Target, a CMP/dCMP-type deaminase domain-containing protein (possibly a single domain of it): MSAADVSPVPVPPSMSTGDAELLTAAQALLARVWQPDRHEVATALRTADGRVHTGIHVEGSCRRSSICAEGVAMGTARGALPAEAPLSIVSVVSVQIKPAGRFRIIAPCGVCRELISDYCPDATVWVTTVDGDEPVPLRALDLLPEKSRRRW

Starting design, a 94-residue minibinder: GKEDDEAEIAEIEAEVEIIKEFLKEAEKAAEKKDDSTKREIRFLIKSIRSLIDDLEDLIKKYKKGKKKGKVFKQIIVLFKTIIKAAIMLYNLLV

The site lay near the start of the target chain, where a proline-rich loop from V6 to S16 leads into a helix spanning T17 to R32. The target's A4 and D5, and F103 from a strand, completed a surface that was largely nonpolar, with a few charged residues.

The binder met it with two helices. On helix 2, F43 lay against the target's P8, Q27, A28, A31 and F103, E40 formed a salt bridge with target R32, and R39 and K46 hydrogen-bonded to the target backbone. Helix 3 ran along the target from T17 to A25, with binder K84 paired with target E21. All structures and binding outcomes described here were predicted by computation, and none was measured in an experiment.

The first variant, Q74->Y on binder helix 3, scored far above the starting design. The glutamine had only grazed target P13, whereas the tyrosine rested against P12 and P13 and hydrogen-bonded to the backbone of V11. Aromatic rings stack well on prolines, which probably explains much of the gain. Elsewhere, binder K46 and L78 picked up contacts with target V6 and V11 respectively, while binder V77 lost a backbone hydrogen bond to target T17. This variant became the best design so far.

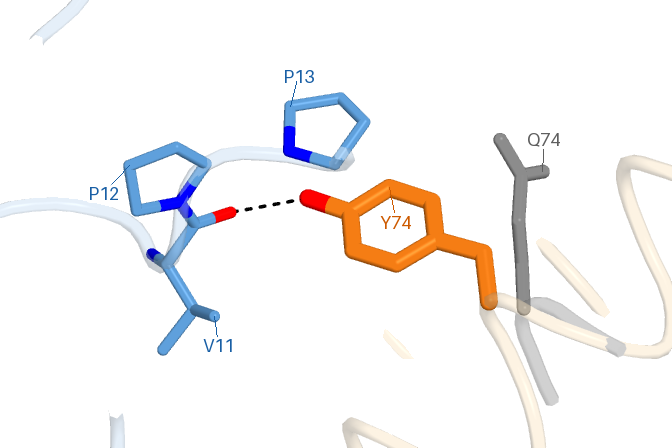
Q74->Y beside target V11, P12 and P13, with the old side chain in gray, the new one in orange and the target's residues in blue. These views use one predicted model apiece and draw its polar contacts as dashes; only those that persist from model to model count as bonds in the text.

The pair E40->Y/L44->N, on helix 2, was predicted to be severely damaging and was not kept. Binder E40 had touched target A28 and formed the salt bridge with R32, and binder L44 had also sat by A28. The variant could not be placed on the target with confidence, so its contacts are unknown. Losing the charge pair and putting a polar amide beside an alanine are both plausible causes, but this variant could not separate them.

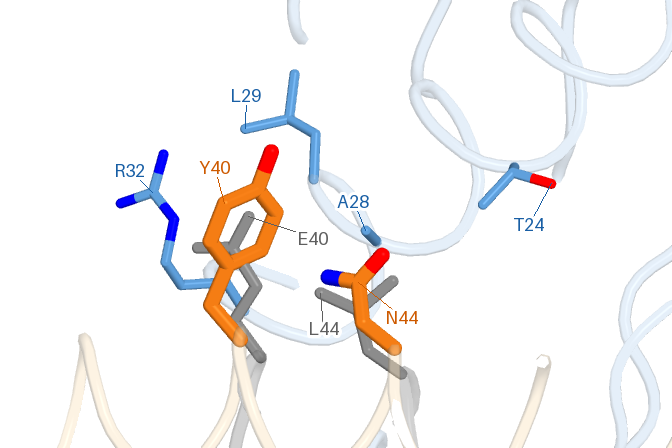
E40->Y/L44->N, shown with target T24, A28, L29 and R32.

With L51->Y, farther along helix 2, the design scored about level with the best so far. The leucine had only brushed target V11, while the larger tyrosine lay against both P8 and V11. Binder R42 also gained a salt bridge to target D5, and binder F43 reached target A4. The added contacts brought no clear predicted benefit, and the variant was set aside.

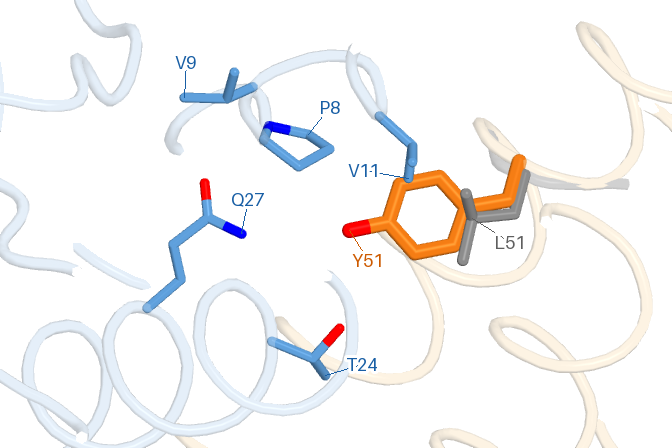
L51->Y among target P8, V9, V11, T24 and Q27.

S36->G, near the start of helix 2, was predicted to be tolerated, with no real change. Serine and glycine alike made only glancing contact with target R32, so there seems to have been little to lose. The serine stayed.

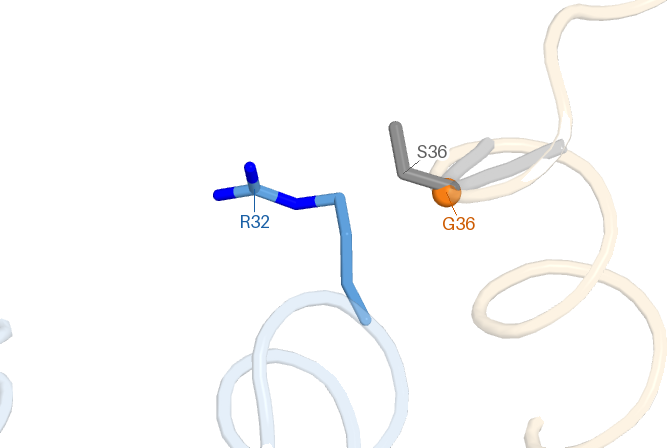
S36->G next to target R32.

The variant carrying S47->L, in the middle of helix 2, was expected to be a stronger binder than the best design so far. The serine had touched only target P8, and the leucine kept that contact while extending to T24. A larger nonpolar side chain probably filled the space between the target's loop and helix more fully. The gain came even though binder L44 eased away from target A28 and binder M88 from target E21 and A25. L47 was carried forward with Y74.

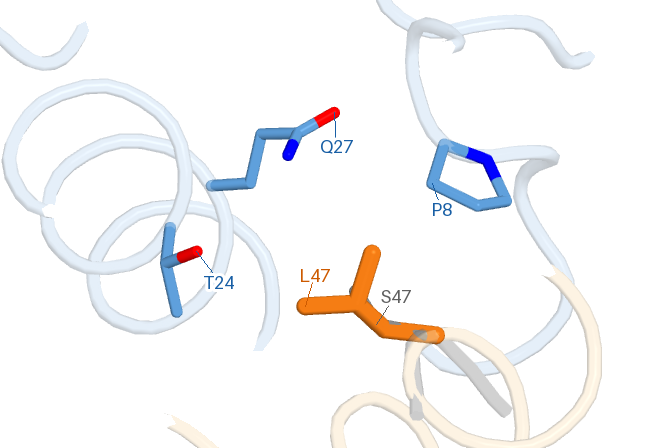
S47->L with target P8, T24 and Q27.

L44->A, a turn away on the same helix, scored far below this new best design. The leucine had been only lightly in touch with target T24 and A28, yet with alanine no reliable bound arrangement emerged. Such light contacts do not explain so large a loss. The leucine's bulk may have supported neighbouring interface residues or the binder's own fold, and it was retained.

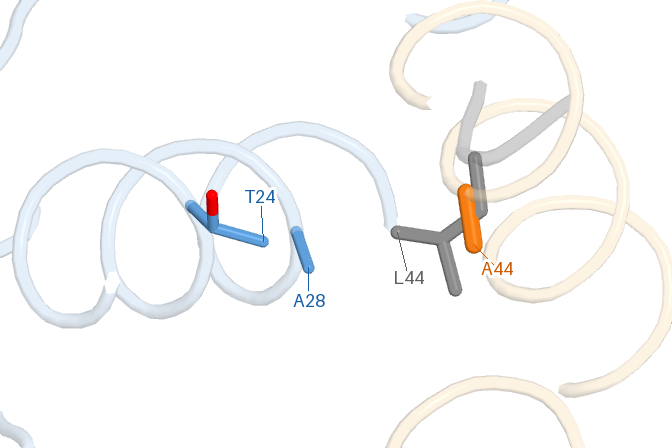
L44->A opposite target T24 and A28.

The combination L51->Y/K80->E, with a mutation on each interface helix, was predicted to be advantageous. Where the leucine had skimmed target V11, the tyrosine lay along P8, V9 and V11 and hydrogen-bonded to the backbone of V9. The glutamate kept the lysine's contact with target T17 and added a hydrogen bond to it. Binder F43, L44 and M88 also gained contacts with target A4, A28 and A25 respectively.

L51->Y alone had made no difference earlier, but that was before L47 was present, and the V9 hydrogen bond had not formed. The benefit could therefore have come from E80, from Y51 in its new surroundings, or from both. Both mutations joined the best design so far.

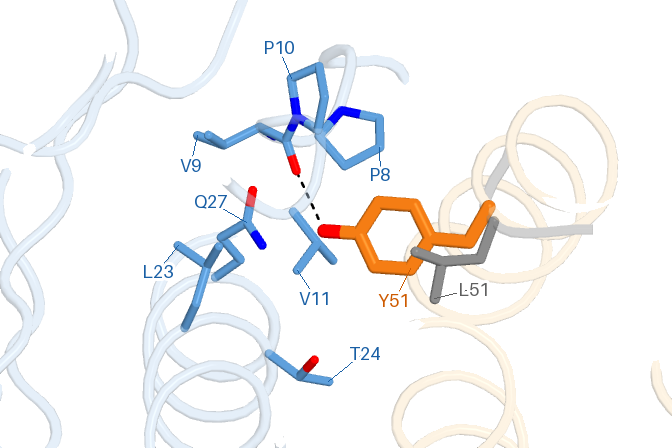
L51->Y with target P8, V9, P10 and V11 in the loop and L23, T24 and Q27 in the helix.

L47->E was expected to give a much weaker binder. The leucine had bridged target P8 and T24, but the glutamate found no lasting contact with the target, and binder R42 and F43 both stopped resting on target A4. Burying a carboxylate without a partner is costly, which fits the view that this spot favors a nonpolar side chain. L47 remained.

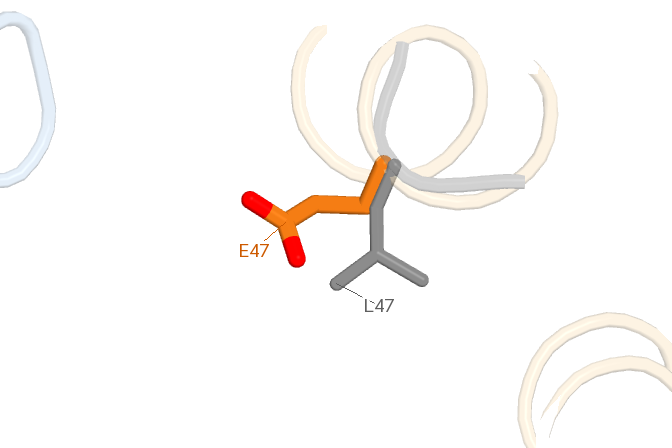
L47->E, with the earlier binder laid onto the new pose and no target residue near enough to be drawn.

The double mutation R39->N/R42->K, on helix 2, scored neither clearly above nor below the best design so far. The asparagine still touched target A4 but lacked the arginine's hydrogen bond to the backbone of target R32. The lysine gave up the salt bridge to target D5 and scarcely reached A4. These polar interactions at the edge of the site apparently contributed little, perhaps because water competes for them. Neither mutation was adopted.

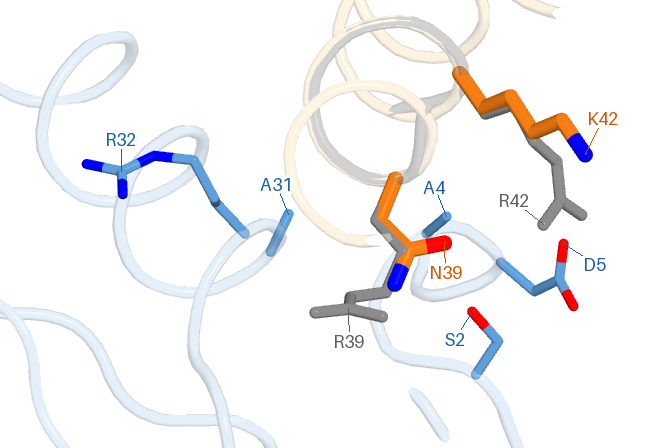
R39->N/R42->K near target S2, A4, D5, A31 and R32.

L44->W was predicted to be damaging. The tryptophan contacted target T24 as well as the leucine's partner A28, while binder Y51 gained a hydrogen bond to target Q27 and binder Y74 a contact with target P12. However, binder R39 and R42 lost their packing against target A4, and binder E40 its packing against A28. The bulky ring may have wedged that end of helix 2 away from the target. Leucine was kept, having now outscored both a smaller and a larger replacement.

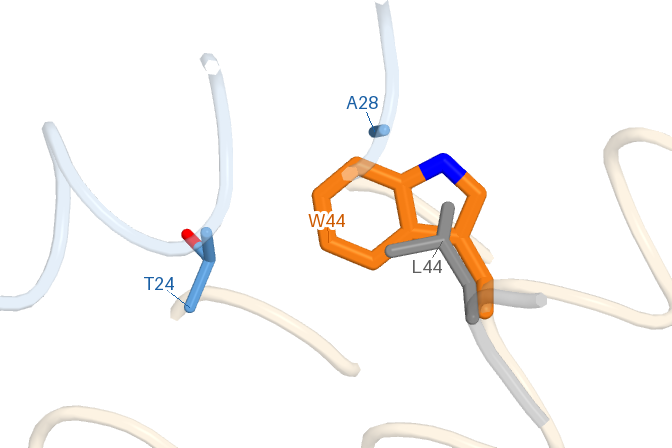
L44->W facing target T24 and A28.

For F43->R/E80->V, the prediction was a far weaker binder, and the variant was dropped. Binder F43 had been at the heart of the interface, among target A4, P8, Q27, A28, A31 and F103, and binder E80 had hydrogen-bonded to target T17. The modelled complex was too uncertain to read new contacts from. A charged arginine in that mostly nonpolar hollow is a plausible cause, although its effect was not isolated from that of the valine.

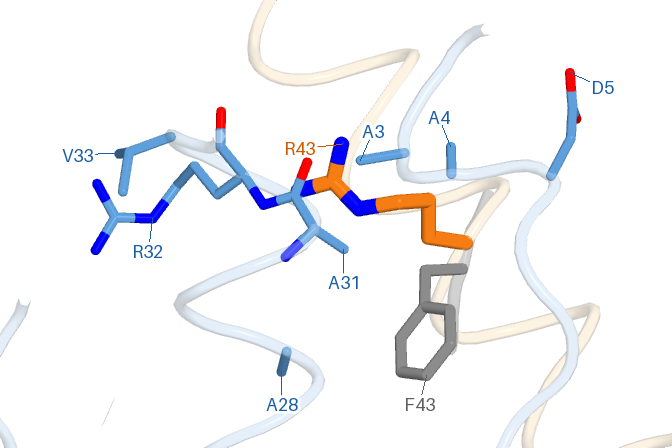
F43->R, with the variant laid onto the earlier design's pose, near target residues including A4, A28, A31 and R32.

D35->E, at the start of helix 2, was predicted to be neutral. Neither side chain held a consistent contact with the target, and the charge was unchanged. Binder R42 lost its packing against target A4 at no evident cost. The design kept D35.

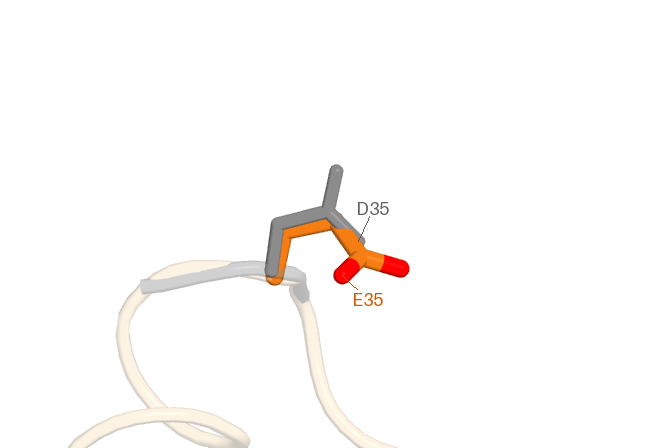
D35->E, with no target residue close enough to appear.

S36->G, tried again on the updated design, scored about the same as the best so far. This time the serine had been resting against target R32. The glycine hardly touched that residue, while binder R39 gained packing against it. Either the arginine compensated or the serine's contact mattered little, and the mutation was not taken up.

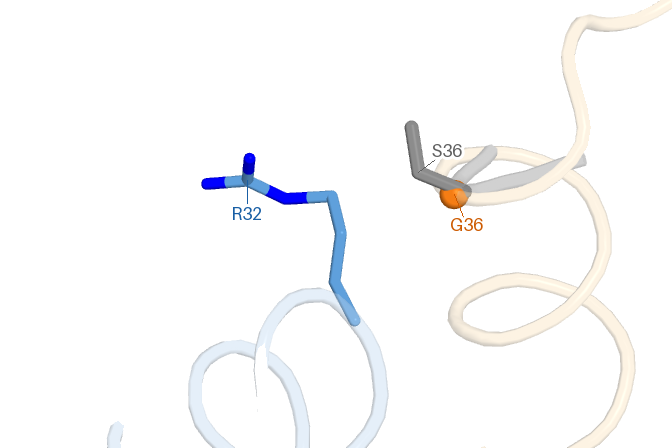
S36->G in the updated design, beside target R32.

On helix 3, K84->I was predicted to be tolerated but no improvement. The lysine had lain against target T17 and E21, though it no longer made the salt bridge seen in the starting design. The isoleucine kept only the E21 contact, and binder M88 lost its contact with target A25. A positive charge did not appear necessary here, but with nothing gained, K84 stayed.

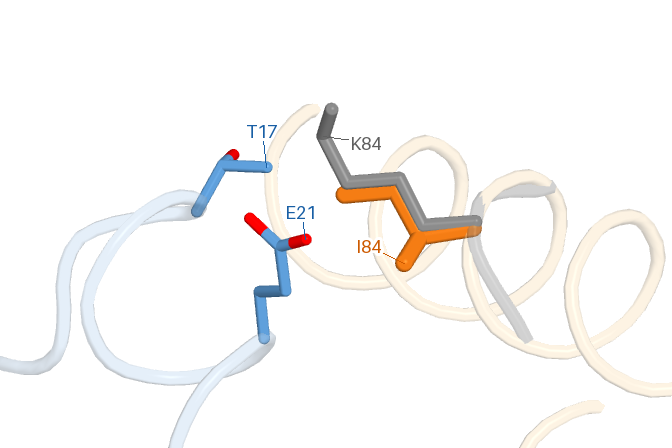
K84->I alongside target T17 and E21.

E40->N, back on helix 2, scored below the best design so far and was not kept. The shorter, neutral asparagine still touched target R32 but lost both the salt bridge and the contact with A28. Binder R39, F43 and L44 also lost packing against target A4, P8 and A28 respectively, although binder Y51 gained a hydrogen bond to target Q27. The charge pair probably helped to seat this part of the helix, which would also fit the loss seen with E40->Y/L44->N.

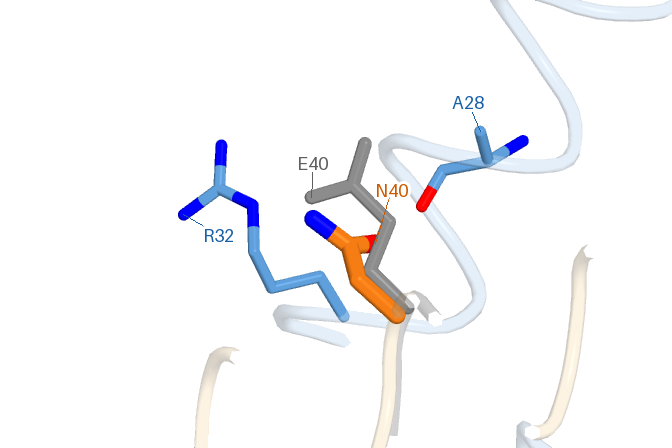
E40->N with target A28 and R32.

The best design overall carried S47->L/L51->Y/Q74->Y/K80->E. It scored far above the starting design, and its interface was predicted with confidence.

Final design: GKEDDEAEIAEIEAEVEIIKEFLKEAEKAAEKKDDSTKREIRFLIKLIRSYIDDLEDLIKKYKKGKKKGKVFKYIIVLFETIIKAAIMLYNLLV

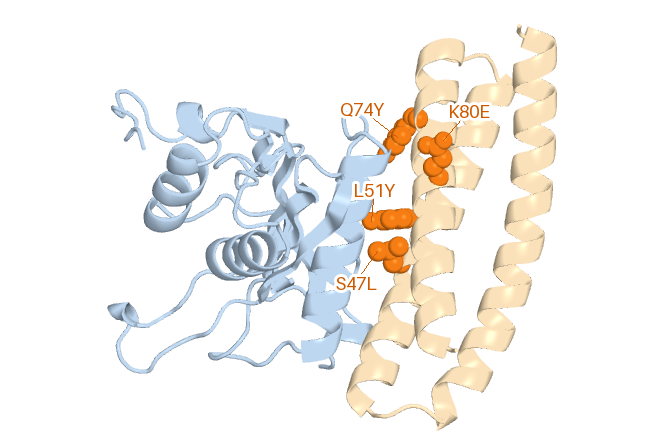
The whole final complex, with the target in pale blue, the binder in pale orange and the side chains that differ from the start as orange spheres.

For this target, the predictions favor a nonpolar centre on binder helix 2: a phenylalanine at 43 in the hollow around target A28, A31 and F103, a leucine at 47 spanning target P8 and T24, and a medium-sized hydrophobic residue such as leucine at 44. Beside these, they favor a glutamate at 40 to pair with target R32. On helix 3, a tyrosine at 74, able to lie against the target's proline-rich loop and hydrogen-bond to its backbone, gave the largest predicted gain. A second tyrosine on that loop, at binder position 51, and a glutamate at 80 facing target T17 were favored together, though their separate shares are unknown.

Binder positions 35, 36, 39, 42 and 84 accepted the substitutions tried with little predicted effect. The predictions argue against a negative charge at 47, a much smaller or larger side chain at 44, and removing the acid at 40. They probably also disfavor a charge at 43, although that was tested only in a pair. Extra contacts alone were a poor guide, since some variants gained them and scored no higher.